# Designing a minibinder against an E. coli LysR family regulator

Target, LysR family transcriptional regulator from Escherichia coli: MMKIEPSILPSLAWFALIVRAGSFSIAASEMGITRAALSQNLKSLEERLNTKLIYRTTRNMSLTEEGQRLYEVLVSALGQIDDAL

Starting minibinder, 77 residues: MKLSKEELERNREIAKQLVREFHALKRKVEANGGEPTEEEREALEFLKIDVRNGARNIAERNGLDFDELMEEFYAAQ

Here is the predicted structure of the unmutated complex.
Amino acid sequence: MMKIEPSILPSLAWFALIVRAGSFSIAASEMGITRAALSQNLKSLEERLNTKLIYRTTRNMSLTEEGQRLYEVLVSALGQIDDAL
Amino acid sequence: MKLSKEELERNREIAKQLVREFHALKRKVEANGGEPTEEEREALEFLKIDVRNGARNIAERNGLDFDELMEEFYAAQ
């Protein structure tokens, strides 16, 4: 059975959207929330997972190794869900 | 993985809106004496970074020219 609490699932989807859009502000606009709210949600996700997913201190957005691996899994999982619908 | 045609158009429109927001914030700061608060300075920097990162993502995913995208976004003013 799933070890991850269901409440984390929206944050995972938001993380995937940030990566797909390549930009916090573009992703936040797509979601209808502020950039600050999205950034806080990512920080909270990283705290819950006890891992860093996105380097925030660079001029270019880049994924950590953990972030890249998680993103690849999420893309696959979301794709399977999309195929089922 | 390429952005879909719909995603691409939406991201391009949002990027243009971000540029409009950047210029509006700059005008606000100038109207208030030209010295941004720390919050305003950070917002100006993030808007510039996020437009550039959006253009880079589109260019890389869809095989478009980064410089042409940046020109398009900033010309929307």

LysR family proteins typically bind DNA through a helix-turn-helix domain near the start of the chain, and the sequence here may be one domain of the full protein. The site lies on target helix residues V19 to A21, F24 to I26, S29, E30 and R35, along with the G22–S23 loop and the stretch from R56 to M61. It is rich in positive charge, from R20, R35, R56 and R59, with E30 as a negative spot and I26 as a greasy one.

The binder meets it with two helices and a short leading loop. In the starting model, helix 1 offers E7 to R20 and rests I14 against I26, S29 and E30. Helix 2 brings D50 to S23, S25 and R35, while N57 and R61 reach the target's backbone near R20.

All structures and outcomes here are computed, not measured: a structure prediction model's scoring of the interface decided each call on binding. Each round's mutations were made on the current lead, the best design so far.

## Round 1: E7R + N53D

E7, on helix 1, formed a salt bridge with the target's R20. N53, on helix 2, only grazed G22, R59, N60 and M61. Against the current lead, E7R + N53D likely loses on binding, and by a wide margin, so the lead stayed as it was. The model no longer settled on a reliable placement for the binder. One plausible reason is that arginine at position 7 sets positive charge against R20, though the pair was not separated.

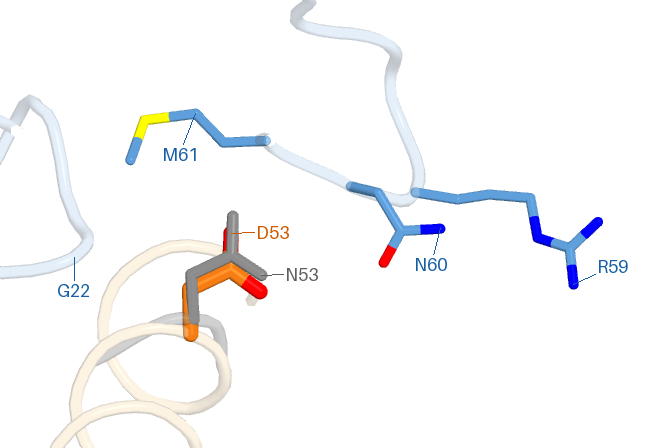
Close-up of N53D near target residues G22, R59, N60 and M61, with the old side chain in gray, the new one in orange and the target's residues in blue. In every panel, a dashed line is a polar contact in that particular model; a bond that most other predictions lack is treated as absent in the text.

## Round 2: E45W + R61I

E45 had no lasting contact with the target. R61, late in helix 2, used its side chain to hydrogen-bond the backbone of R20, despite the like charge nearby. In the model, E45W + R61I renders the binder far less sticky toward the target, and neither mutation was kept. No dependable pose remained. Isoleucine's side chain cannot hydrogen-bond, which may be part of the loss.

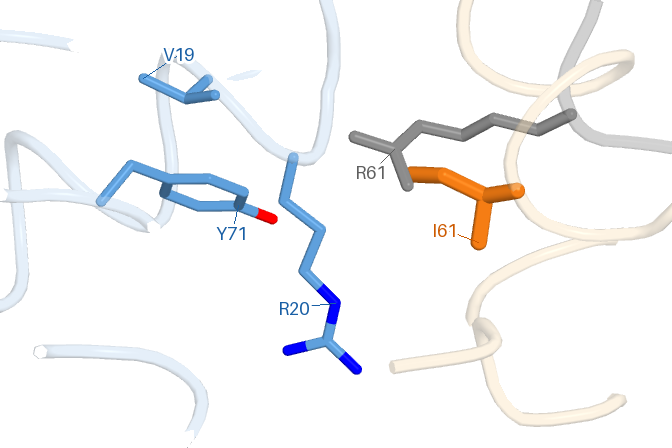
Close-up of R61I with target residues V19, R20 and Y71.

## Round 3: E7D + R10Q

Both mutations sit on helix 1. E7 paired with the target's R20, and R10 lay against E30. Variant E7D + R10Q is annotated as strongly affinity-lowering by the prediction, and the lead was unchanged. The binder's position became uncertain. Aspartate keeps the negative charge on a shorter side chain, while glutamine gives up the positive charge facing E30; either could have hurt.

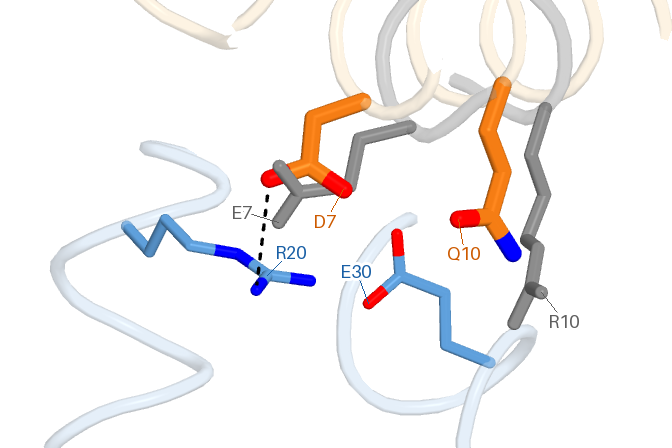
Close-up of E7D and R10Q with target residues R20 and E30.

## Round 4: F46N + E60R + N62Q

F46, early in helix 2, packed on the target's R35. E60 and N62 had no steady contact. The binder bearing F46N + E60R + N62Q outperformed the current lead in the prediction, and all three mutations were carried forward. N46 still packed on R35, and positions 60 and 62 still touched nothing consistently. A polar side chain may suit the charged arginine better than an aromatic ring, but the contacts don't settle which mutation helped.

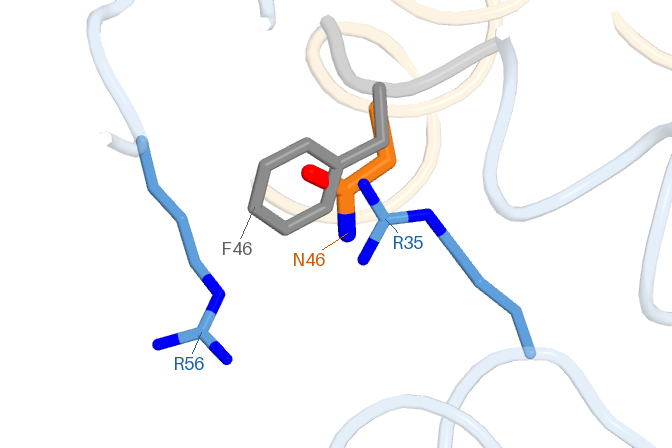
Close-up of F46N with target residues R35 and R56.

## Round 5: K2P + N53D

K2, in the leading loop, hydrogen-bonded R20 through its backbone. N53 now packed on the target's N60. Predicted binding verdict, K2P + N53D in the binder: improved. Both mutations joined the lead. P2 kept the backbone hydrogen bond, while D53 packed on S23 and formed a salt bridge with the target's R56. D50 also gained a salt bridge to that arginine, the binder's own R56 reached the backbone of R59, and R61 added the backbone of V19. Negative charge facing an arginine is a likely contributor, though K2P came along with it.

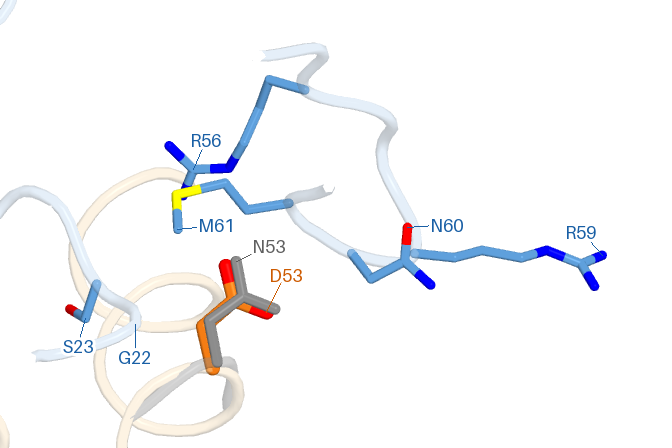
Close-up of N53D with target residues G22, S23, R56, R59, N60 and M61.

## Round 6: P2K + L18R + D50E

P2K restored the original loop residue, whose backbone bond to R20 proline had kept. L18, on helix 1, packed on S25. D50 was the busiest residue on helix 2, with hydrogen bonds to S23 and S25 and salt bridges to R35 and R56 of the target. Against the current lead, P2K + L18R + D50E likely loses on binding, heavily, and the lead stood. The pose was no longer trustworthy. Glutamate keeps the charge but is longer, so it may not fit the same crowded set of partners.

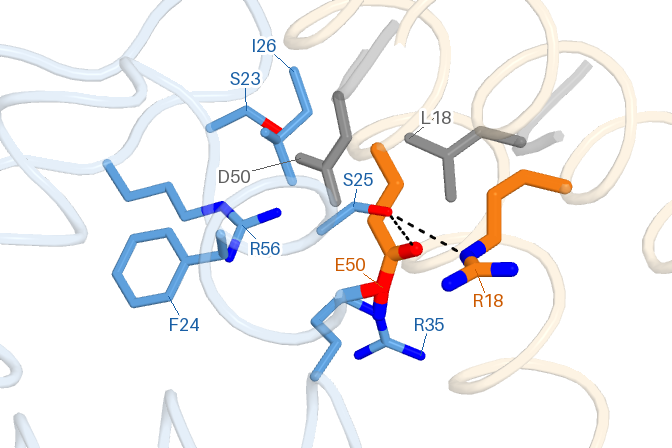
Close-up of L18R and D50E with target residues S23, F24, S25, I26, R35 and R56.

## Round 7: I14A + L18W

I14 packed on the target's I26 and S29, and L18 on S25, both from helix 1. In the model, I14A + L18W renders the binder much less sticky toward the target, so both were dropped. The prediction lost its grip on where the binder sits. Alanine is too small to fill isoleucine's space and tryptophan is far bulkier than leucine, so the packing may have suffered at either spot.

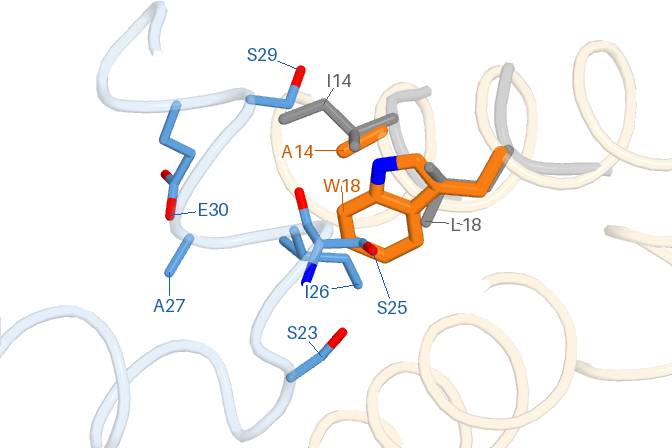
Close-up of I14A and L18W, laid onto the earlier design's pose, with target residues S23, S25, I26, A27, S29 and E30.

## Round 8: P2K + G54I + N57I

P2 made its backbone bond to R20. G54 lightly brushed A21, G22, S23 and I26. N57 used its side chain to hydrogen-bond the backbone of R20 and A21, and packed on A21 and G22. Variant P2K + G54I + N57I is annotated as strongly affinity-lowering, again a prediction, and the lead held. No firm placement survived. Isoleucine cannot replace asparagine's hydrogen bonds, and it adds bulk where glycine had none.

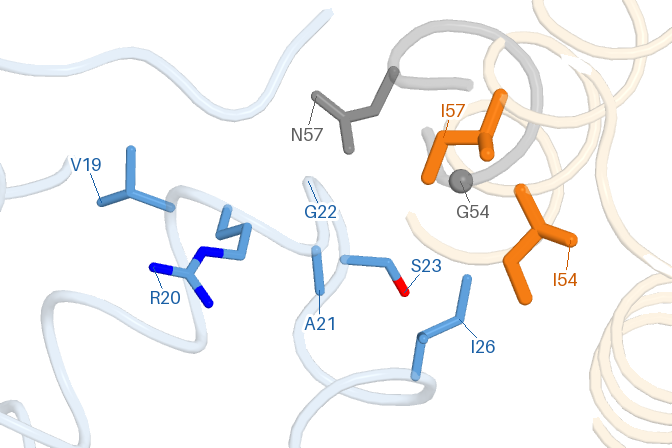
Close-up of G54I and N57I with target residues V19, R20, A21, G22, S23 and I26.

## Round 9: I14L + L18V

These were gentler swaps at the two greasy positions of helix 1, where I14 met I26 and S29, and L18 met S25. The binder bearing I14L + L18V was predicted to underperform the current lead by a wide margin, and was set aside. This time the pose held: L14 touched I26, S29 and E30, and V18 still packed on S25. Elsewhere, N11 lost I26, D50 lost its salt bridge to the target's R56, and D53 lost S23. A small change of shape may have disturbed the fit, but the contacts don't fully explain so large a drop.

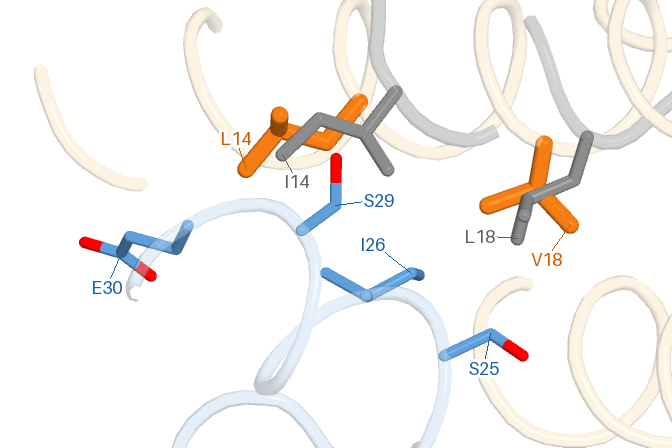
Close-up of I14L and L18V with target residues S25, I26, S29 and E30.

## Round 10: R52T + R61Y

Both arginines sit on helix 2. R52 hydrogen-bonded the backbone of T58 and R59 and packed on R59. R61 did the same for the backbone of V19 and R20, and packed on R20. Predicted binding verdict, R52T + R61Y in the binder: markedly worsened. The lead was kept. T52 lost steady contact altogether, and Y61 only skimmed R20. Threonine is probably too short to replace arginine's reach.

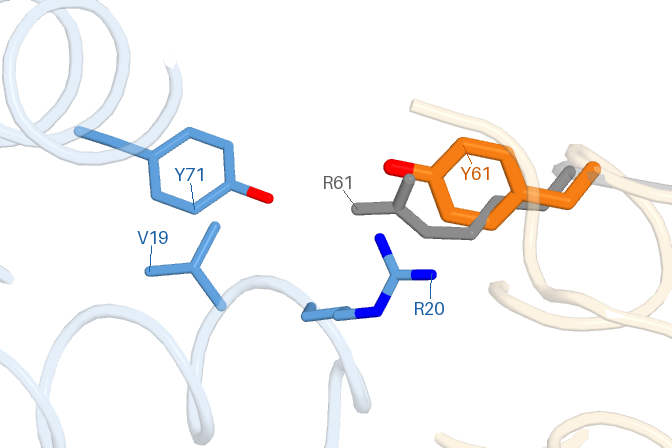
Close-up of R61Y with target residues V19, R20 and Y71.

## Round 11: E7K + R10S + D53Y

E7 paired with R20, R10 now formed a salt bridge with E30, and D53 had its salt bridge with the target's R56 and packing on S23. Against the current lead, E7K + R10S + D53Y likely loses on binding, by a large amount, so nothing changed. The binder had no reliable pose. All three mutations remove a charge that had an opposite partner, and lysine even faces R20 with like charge.

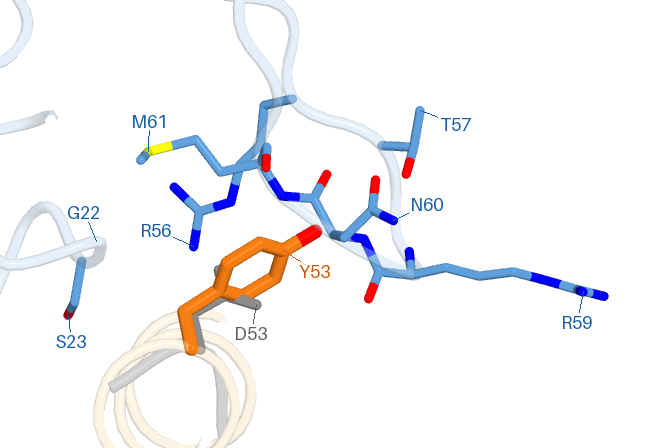
Close-up of D53Y, laid onto the earlier design's pose, with target residues G22, S23, R56, T57, R59, N60 and M61.

## Round 12: S4L + R52I + N57D

S4, in the leading loop, scarcely met R20. R52 held the backbone of T58 and R59, and N57 that of R20 and A21. In the model, S4L + R52I + N57D renders the binder far less sticky toward the target, and the lead remained. Its placement could not be trusted. Isoleucine cannot make R52's side-chain hydrogen bonds, a likely but unisolated cost.

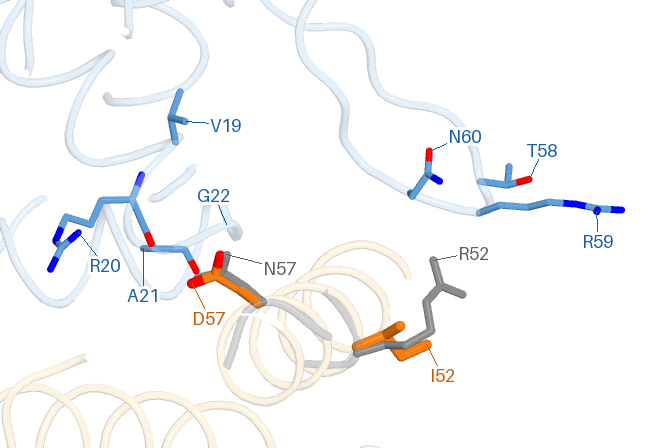
Close-up of R52I and N57D, laid onto the earlier design's pose, with target residues V19, R20, A21, G22, T58, R59 and N60.

## Round 13: N11Q + L18V + I49L

N11 packed on I26 and L18 on S25, both from helix 1. I49, on helix 2, touched the target's R56 and T58 only faintly. Variant N11Q + L18V + I49L is annotated as strongly affinity-lowering by the prediction, and was discarded. The pose dissolved. These are modest changes in size and shape, and the contacts offer no clear culprit.

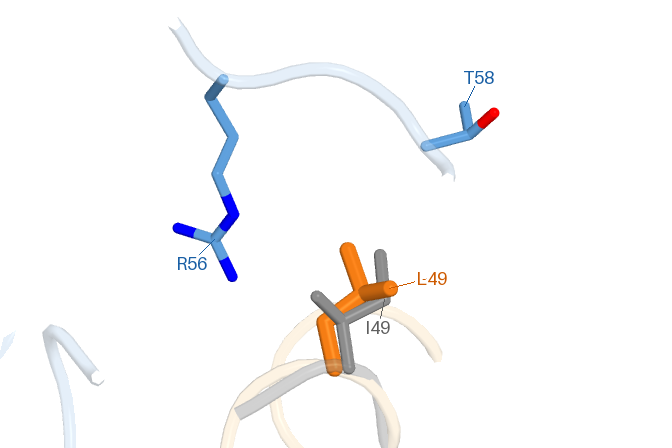
Close-up of I49L, laid onto the earlier design's pose, with target residues R56 and T58.

## Round 14: E7W + N46S

E7 held its salt bridge to R20, and N46 packed on R35. The binder bearing E7W + N46S was predicted to underperform the current lead badly, so the lead went on unchanged. No confident placement emerged. Tryptophan carries no charge to pair with R20, which may matter most, though N46S was not tested alone.

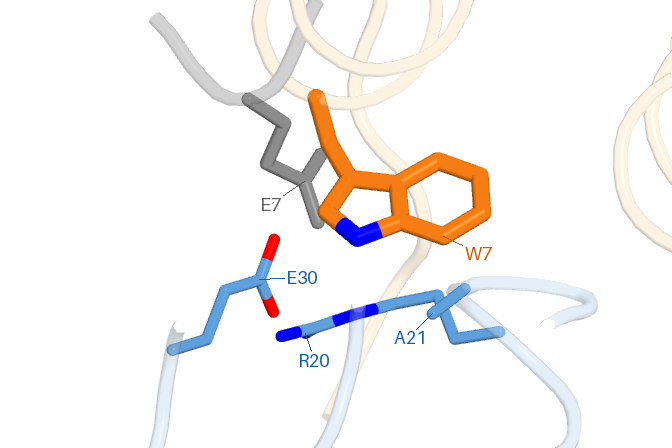
Close-up of E7W with target residues R20, A21 and E30.

## Round 15: E7R + R61H

E7 paired with R20, while R61 bonded the backbone of V19 and R20. Predicted binding verdict, E7R + R61H in the binder: much worsened. Neither was adopted. R7 packed on R20 despite the like charge, H61 found no steady partner, and P2 lost its backbone bond to R20. M1 did gain packing on the target's L78. Repulsion at R20 is a reasonable suspect.

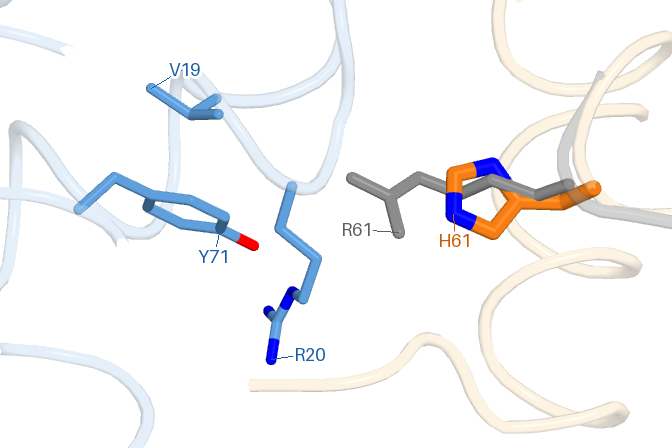
Close-up of R61H with target residues V19, R20 and Y71.

## Round 16: N11H + I49S

N11 packed on I26, and I49 made only slight contact with the target's R56 and T58. Against the current lead, N11H + I49S likely wins on binding, and both mutations were carried forward. H11 packed on A21, I26 and E30 and hydrogen-bonded E30, while S49 just grazed R56. D53 also gained a hydrogen bond to the backbone of M61. Histidine's ring can both pack and hydrogen-bond, which plausibly helped, though I49S was not separated from it.

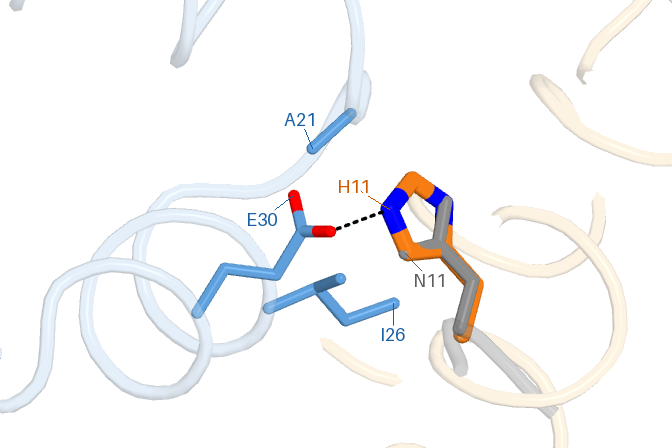
Close-up of N11H with target residues A21, I26 and E30.

## The final design

The round 16 design was the best overall, and it is predicted to bind far better than the start. It carries K2P, N11H, F46N, I49S, N53D, E60R and N62Q.

Final minibinder: MPLSKEELERHREIAKQLVREFHALKRKVEANGGEPTEEEREALENLKSDVRDGARNIARRQGLDFDELMEEFYAAQ

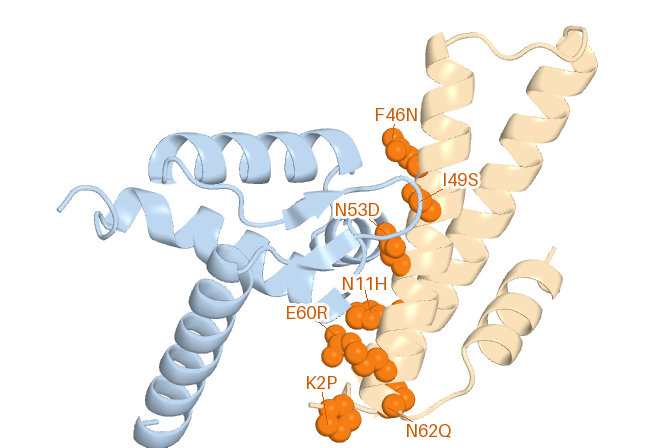
The whole final complex, with the target in pale blue, the binder in pale orange and the side chains that differ from the start as orange spheres.

## What this target wants from a binder

The predictions favor matching the target's charges. Position 7 should stay glutamate, facing R20: arginine, lysine, tryptophan and even aspartate all appeared in losing designs. Position 10 favors arginine opposite E30, and position 50 aspartate, which serves S23, S25 and R35. Aspartate at 53 appeared in both a losing and a winning pair, so its benefit seems to depend on the company it keeps.

Long or polar side chains that reach the target's backbone also look valuable: arginine at 52 and 61, and asparagine at 57. Every replacement tried there came in a losing design. On helix 1, isoleucine at 14 and leucine at 18 appear to want their exact shapes, and histidine at 11 looks promising beside I26 and E30. Asparagine at 46 is a reasonable choice against R35.

What to avoid is positive charge facing R20 from position 7, greasy replacements for hydrogen-bonding residues, and casual resizing of the helix 1 packing. Because mutations were always tested together, these are leanings rather than proven rules for single positions.